The target was a DUF721 domain-containing protein from Aureispira, possibly a single domain of the full protein. Its binding site was a largely helical surface with a hydrophobic middle and charged edges.

Target sequence: MGFDIERENKKLRYRRTNDAPVGSVILRMLKAYGIEDKYFEARAKQLWHETMGPTISGYTQNIYVKNRKLYITISSASLRQEISYSKEKIRTFINEGIGQDFIKAVMIW

Starting nanobody, numbered sequentially rather than by an antibody scheme: EVQLVESGGGLVQAGESLRLSCAASGSVFLINEMGWYRQPPGKQREGVAAIDEDGNTNYAESVKGRFAISKANAKNTVYLQMNSLRPEDTAVYYCKVKKLVFPYWGQGTQVTVSS

All structures and binding effects here were predicted, not measured. Mutated residues belonged to the nanobody, and the residues they contacted belonged to the target. Each mutant was compared with the parent sequence, meaning the best design up to that point.

The first mutant changed glutamate 53 to histidine and phenylalanine 102 to serine. Glu53 in CDR2 had formed a salt bridge with target Lys89, and Phe102 in CDR3 had rested on Thr55, Ile56, Tyr59 and Leu79. Predicted binding was greatly reduced. No reliable complex emerged, plausibly because a charge pair and a large hydrophobic contact disappeared together.

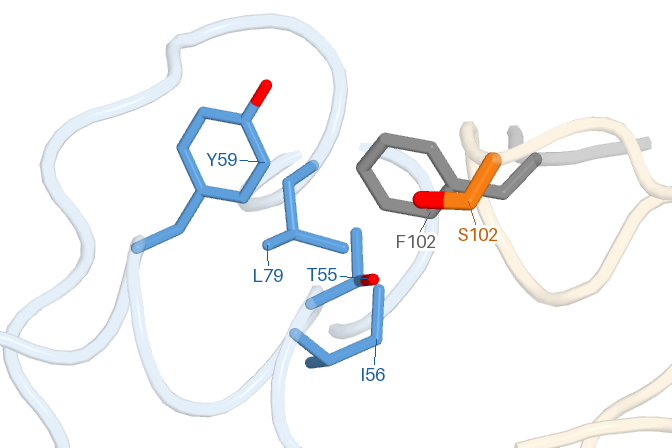
Phenylalanine 102 to serine beside target Thr55, Ile56, Tyr59 and Leu79, with the old side chain gray, the new orange and the target blue. Throughout, dashed lines are the polar contacts of just the one model drawn; the text follows the consensus of the predictions, so the two can differ.

In CDR1, serine 27 to tyrosine was paired with asparagine 32 to arginine. Ser27 had grazed target Thr51 to Gly53, and Asn32 had hydrogen-bonded to Glu82. This mutant outperformed in silico and became the parent sequence. Tyr27 covered Glu50 to Pro54, while Arg32 made a salt bridge with Glu82 and hydrogen bonds to its backbone and Ser86. These gains apparently outweighed some lost contacts elsewhere and the like charge of nearby target Lys89.

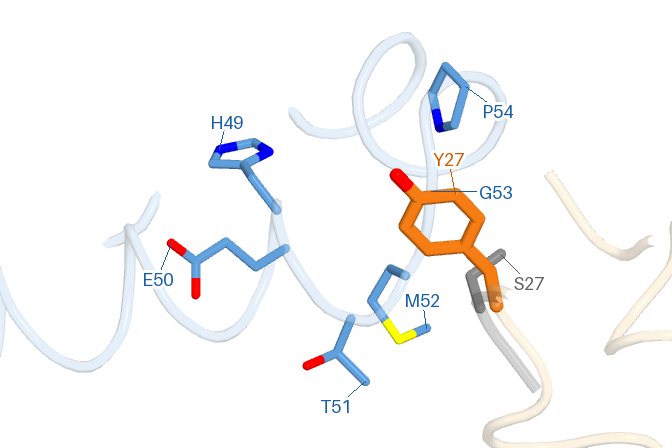
Serine 27 to tyrosine along target Glu50 to Pro54.

Phenylalanine 29 to histidine came with leucine 100 to histidine. Phe29 had packed against target Thr51, Met52, Ile90 and Phe93, and Leu100 against Ile56, Leu79, Glu82 and Ile83. The pair underperformed badly in silico. Its placement was uncertain, and polar rings probably suited these mostly greasy surfaces poorly.

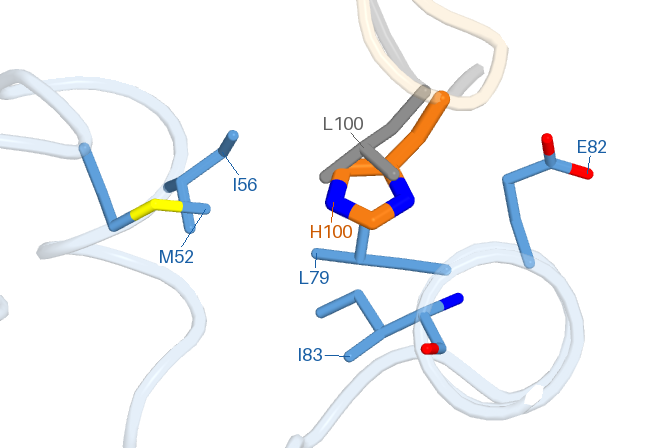
Leucine 100 to histidine, overlaid on the parent pose near target Ile56, Leu79 and Ile83.

Another mutant took tyrosine 27 to serine and lysine 99 to phenylalanine. Tyr27 had covered target Glu50 to Pro54, while Lys99 had touched Ile56 and hydrogen-bonded to the Met52 backbone. Predicted binding was sharply reduced. Ser27 hardly reached the target, and Phe99 lay against Met52 and Ile56 without the hydrogen bond, so either loss could have mattered.

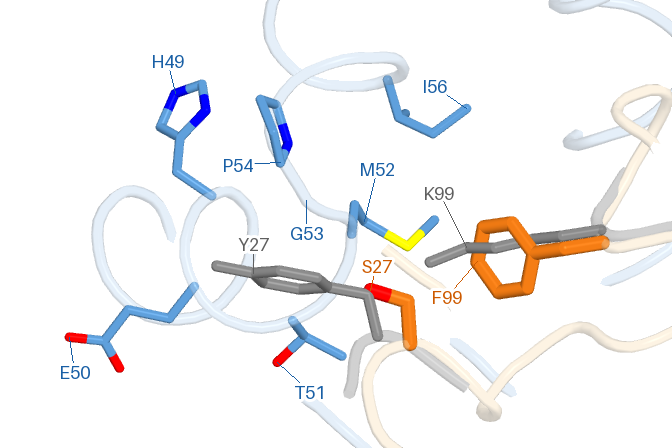
Tyrosine 27 to serine and lysine 99 to phenylalanine around target Glu50 to Pro54 and Ile56.

Leucine 100 to lysine and phenylalanine 102 to leucine altered CDR3 residues that had shared target Ile56 and Leu79. The result was a large reduction in predicted binding. The complex could not be placed confidently, perhaps because a charge entered a hydrophobic patch as its aromatic neighbour shrank.

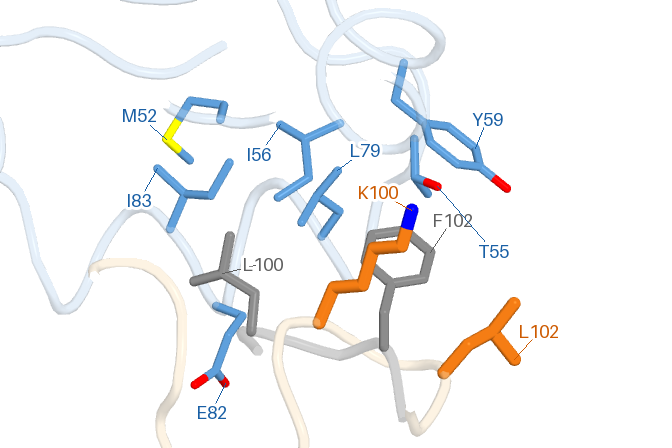
Leucine 100 to lysine and phenylalanine 102 to leucine, overlaid on the parent pose by target Ile56, Tyr59 and Leu79.

Phenylalanine 29 to tryptophan and phenylalanine 102 to tryptophan enlarged the rings facing target Phe93 and Tyr59, respectively. The mutant underperformed in silico. Both kept their partners and Trp29 added Lys89, but binder Tyr27 lost Glu50 and binder Leu30 lost Ile90. These small shifts did not clearly explain the result.

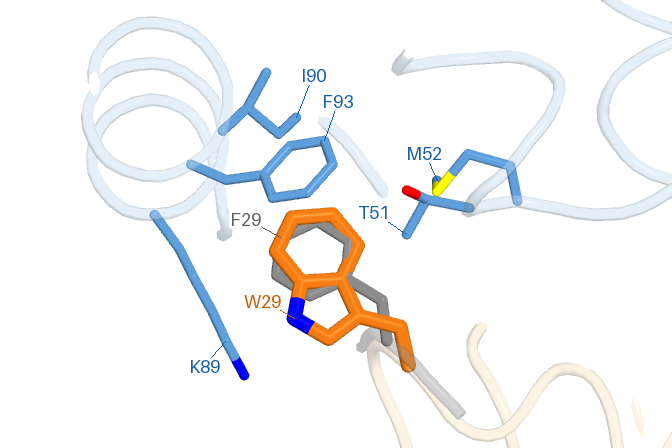
Phenylalanine 29 to tryptophan among target Met52, Lys89, Ile90 and Phe93.

Leucine 30 to tyrosine accompanied leucine 100 to isoleucine. Leu30 had touched target Met52 and Ile90, and Leu100 the patch around Ile83. Predicted binding was heavily reduced. With no dependable pose, poor fit of the bulkier ring or the differently branched chain remained only a guess.

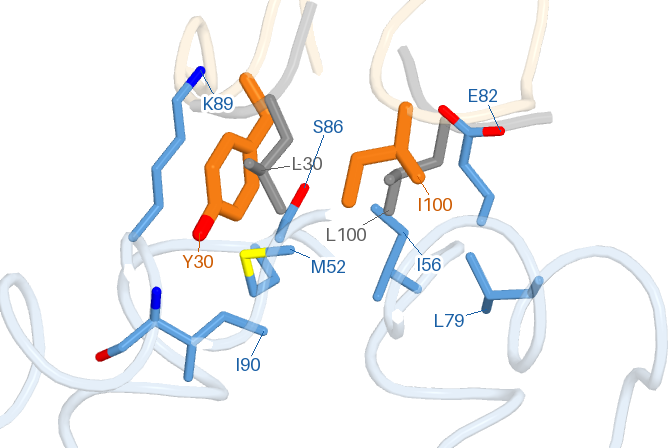
Leucine 30 to tyrosine and leucine 100 to isoleucine near target Met52, Ile56, Leu79 and Ile90.

Leucine 30 to methionine and glutamate 53 to isoleucine replaced the residue against target Met52 and Ile90 and the partner of Lys89. In silico, this mutant greatly underperformed. Met30 shifted to Ser86, Lys89 and Ile90, binder Phe29 lost Ile90, and Ile53 made no lasting contact. The missing salt bridge may have contributed.

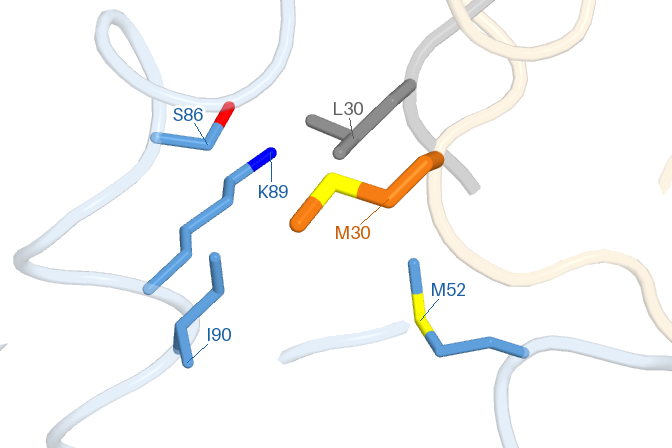
Leucine 30 to methionine beside target Met52, Ser86, Lys89 and Ile90.

Leucine 30 to tyrosine was also combined with arginine 32 to phenylalanine, where Leu30 had met target Met52 and Ile90, and Arg32 had held Glu82 and Ser86. Predicted binding was much reduced. No convincing pose formed, and a phenyl ring could not have supplied the arginine's polar bonds.

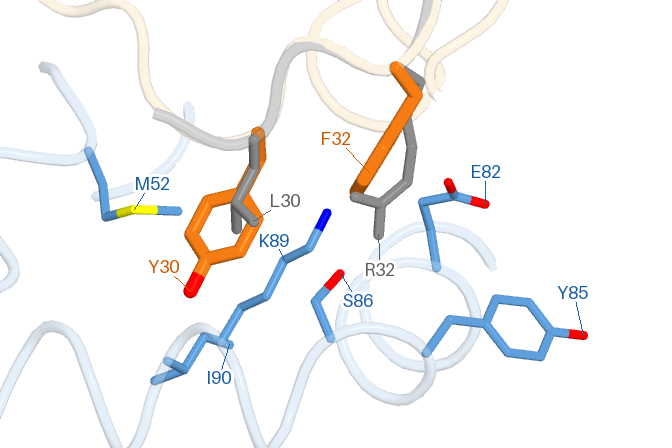
Leucine 30 to tyrosine and arginine 32 to phenylalanine, overlaid on the parent pose near target Glu82, Ser86 and Ile90.

Phenylalanine 29 to isoleucine and leucine 100 to arginine changed the residues against target Phe93 and Ile83, respectively. They underperformed by a wide margin in silico. The binding geometry was unresolved, possibly reflecting a lost ring and a charge among hydrophobic residues.

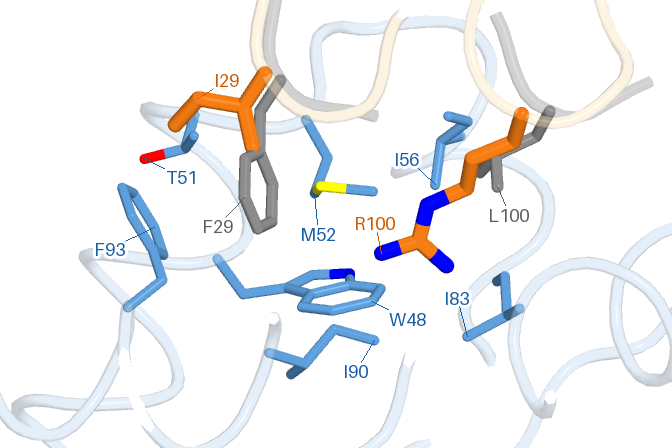
Phenylalanine 29 to isoleucine and leucine 100 to arginine, overlaid on the parent pose by target Met52, Ile83 and Phe93.

Next came phenylalanine 29 to tryptophan with lysine 99 to arginine. Phe29 had sat against target Thr51, Met52, Ile90 and Phe93, and Lys99 had bonded to the Met52 backbone. Predicted binding was improved, and both mutations entered the parent sequence. Trp29 additionally reached Lys89, while Arg99 kept the hydrogen bond and packed against Met52 instead of Ile56. Since Trp29 had also appeared in an underperforming mutant, its partner mutation probably mattered.

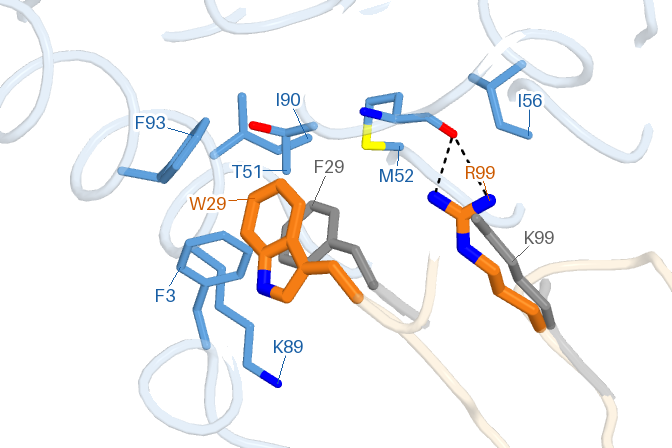
Phenylalanine 29 to tryptophan and lysine 99 to arginine near target Met52, Lys89 and Phe93, with the old binder overlaid on the new pose.

Tyrosine 27 to asparagine was tested with valine 101 to lysine. Tyr27 had lain over target Met52 to Pro54, and Val101 over Ser78, Leu79 and Glu82. The new parent sequence outperformed this mutant in silico. Asn27 missed Pro54, and Lys101 traded packing for hydrogen bonds to Ser76 and Ser78, apparently too little compensation.

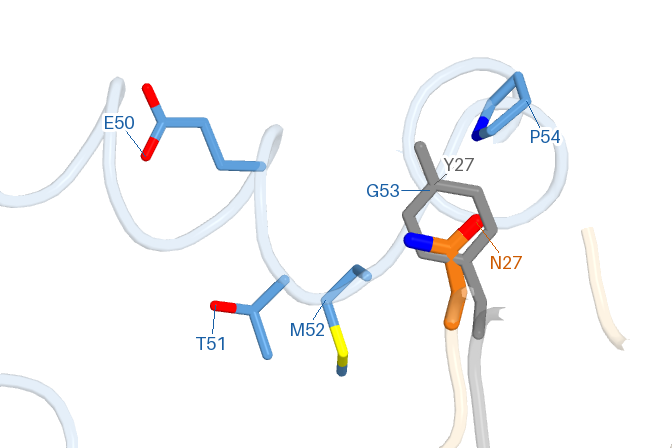
Tyrosine 27 to asparagine along target Glu50 to Pro54.

Tryptophan 29 to tyrosine and arginine 99 to tryptophan affected residues flanking target Met52, one by packing and one by a backbone hydrogen bond. Predicted binding was severely reduced. No trustworthy complex resulted; a hydroxyl on a greasy surface or a bulky ring replacing the flexible donor might have been responsible.

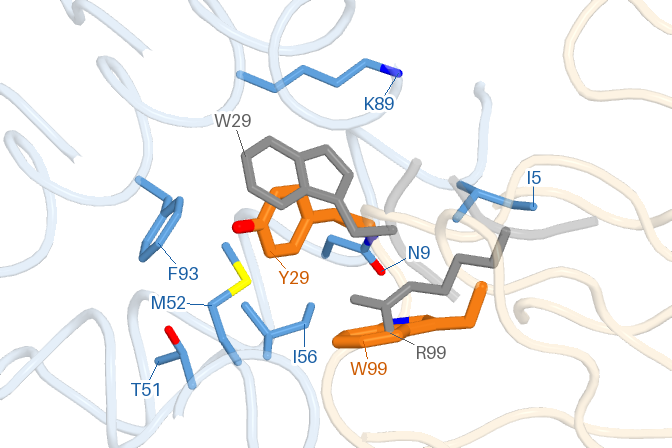
Tryptophan 29 to tyrosine and arginine 99 to tryptophan around target Met52, Ile56 and Phe93.

Arginine 32 to asparagine and arginine 99 to phenylalanine replaced the partners of target Glu82 and the Met52 backbone. This combination strongly underperformed in silico. It had no settled pose, consistent with weakening both polar anchors at once.

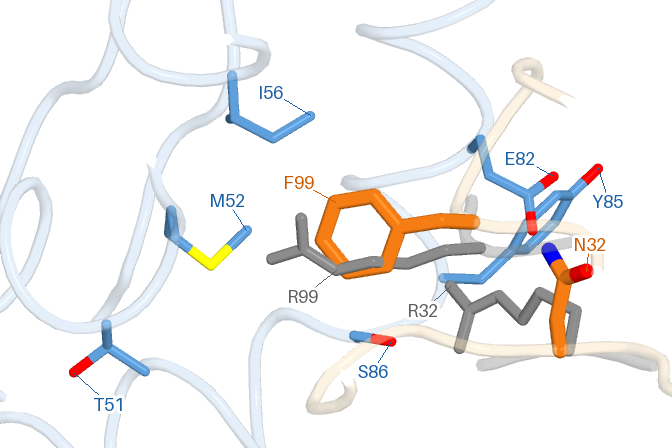
Arginine 32 to asparagine and arginine 99 to phenylalanine, overlaid on the parent pose near target Met52 and Glu82.

Tryptophan 29 to phenylalanine and arginine 32 to asparagine restored starting residues where the parent had contacted target Lys89, Glu82 and Ser86, among others. Predicted binding was reduced. Phe29 no longer reached Lys89, and Asn32 kept only a hydrogen bond to Glu82. Extra packing by binder Leu30 seemingly fell short of compensating.

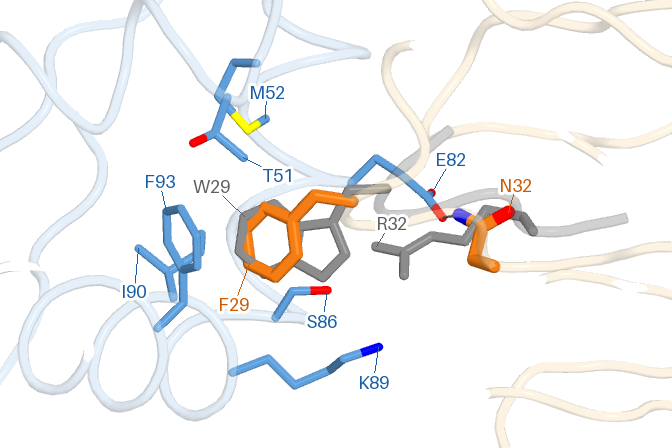
Tryptophan 29 to phenylalanine and arginine 32 to asparagine by target Glu82, Ser86, Lys89 and Phe93.

Isoleucine 31 to methionine went with arginine 32 to tyrosine. Ile31 had made no consistent contact, whereas Arg32 had engaged target Glu82 and Ser86. A large reduction in predicted binding followed. Met31 stayed off the target, and Tyr32 kept the hydrogen bonds but not the salt bridge. Charge may therefore have mattered, though asparagine had also lacked it at lesser cost in another pairing.

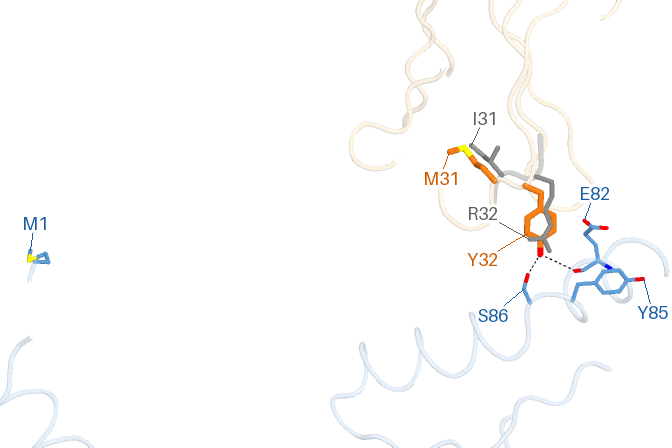
Isoleucine 31 to methionine and arginine 32 to tyrosine near target Glu82, Tyr85 and Ser86.

Tyrosine 27 to tryptophan was joined by lysine 98 to arginine. Tyr27 had covered target Met52 to Pro54, and Lys98 in CDR3 had lacked a stable partner. The mutant outperformed in silico and became the parent sequence. Trp27 retained the packing and hydrogen-bonded to the Glu50 backbone, while Arg98 formed a salt bridge with Glu82. Either addition could have helped.

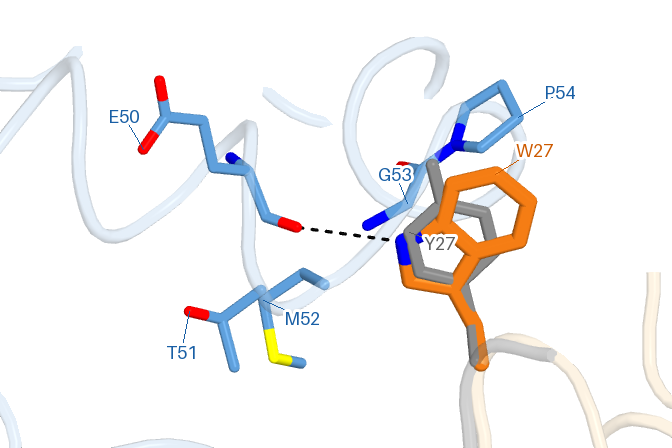
Tyrosine 27 to tryptophan along target Glu50 to Pro54.

On this background, tryptophan 29 to phenylalanine and arginine 32 to asparagine again replaced residues contacting the target's Ile90 patch and Glu82. Predicted binding was reduced. Phe29 lost Lys89 and Ile90, which binder Leu30 picked up, and Asn32 only brushed Glu82. Arg98 apparently could not make up for the pair.

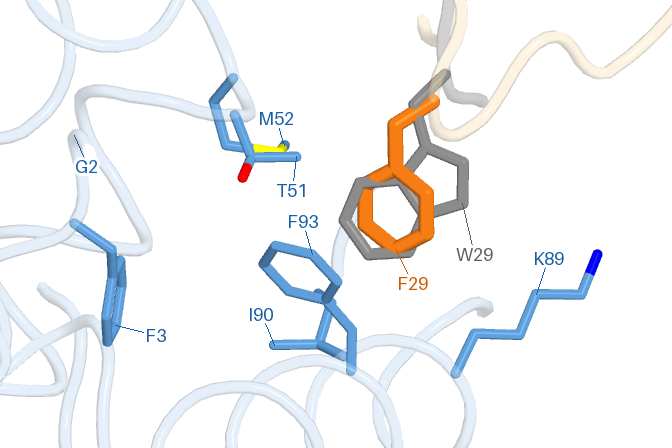
Tryptophan 29 to phenylalanine beside target Met52, Lys89, Ile90 and Phe93.

The best design carried Trp27, Trp29, Arg32, Arg98 and Arg99. It far outperformed the start in silico, with a confidently modelled interface.

Final sequence: EVQLVESGGGLVQAGESLRLSCAASGWVWLIREMGWYRQPPGKQREGVAAIDEDGNTNYAESVKGRFAISKANAKNTVYLQMNSLRPEDTAVYYCKVRRLVFPYWGQGTQVTVSS

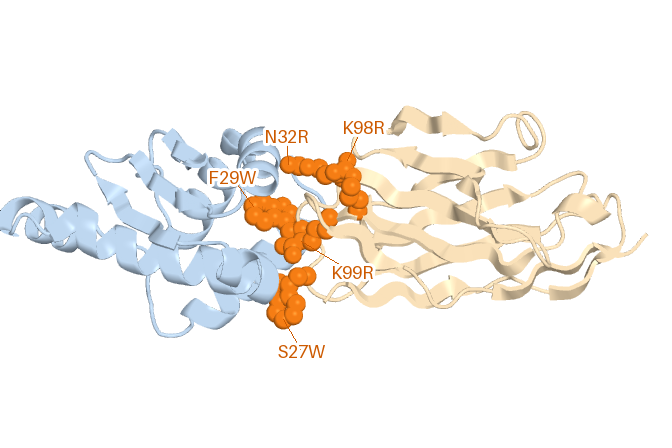
The final complex, with the target pale blue, the binder pale orange and mutated side chains as orange spheres.

Although mutations always came in pairs, leaving individual effects uncertain, the predictions favored a hydrophobic centre with polar anchors. That meant large aromatics at binder position 27, over target Met52 to Pro54, and position 29, against Met52, Ile90 and Phe93. Leu30 stayed against Met52, and Leu100, Val101 and Phe102 covered the surface around Ile56, Tyr59 and Leu79. The favored anchors were binder Arg32 and Arg98 at target Glu82, Glu53 at Lys89, and Arg99 at the Met52 backbone. The predictions argued against polar or charged residues at positions 100 to 102, small residues at 27, aromatics at 30, 32 or 99, and giving up the salt bridges.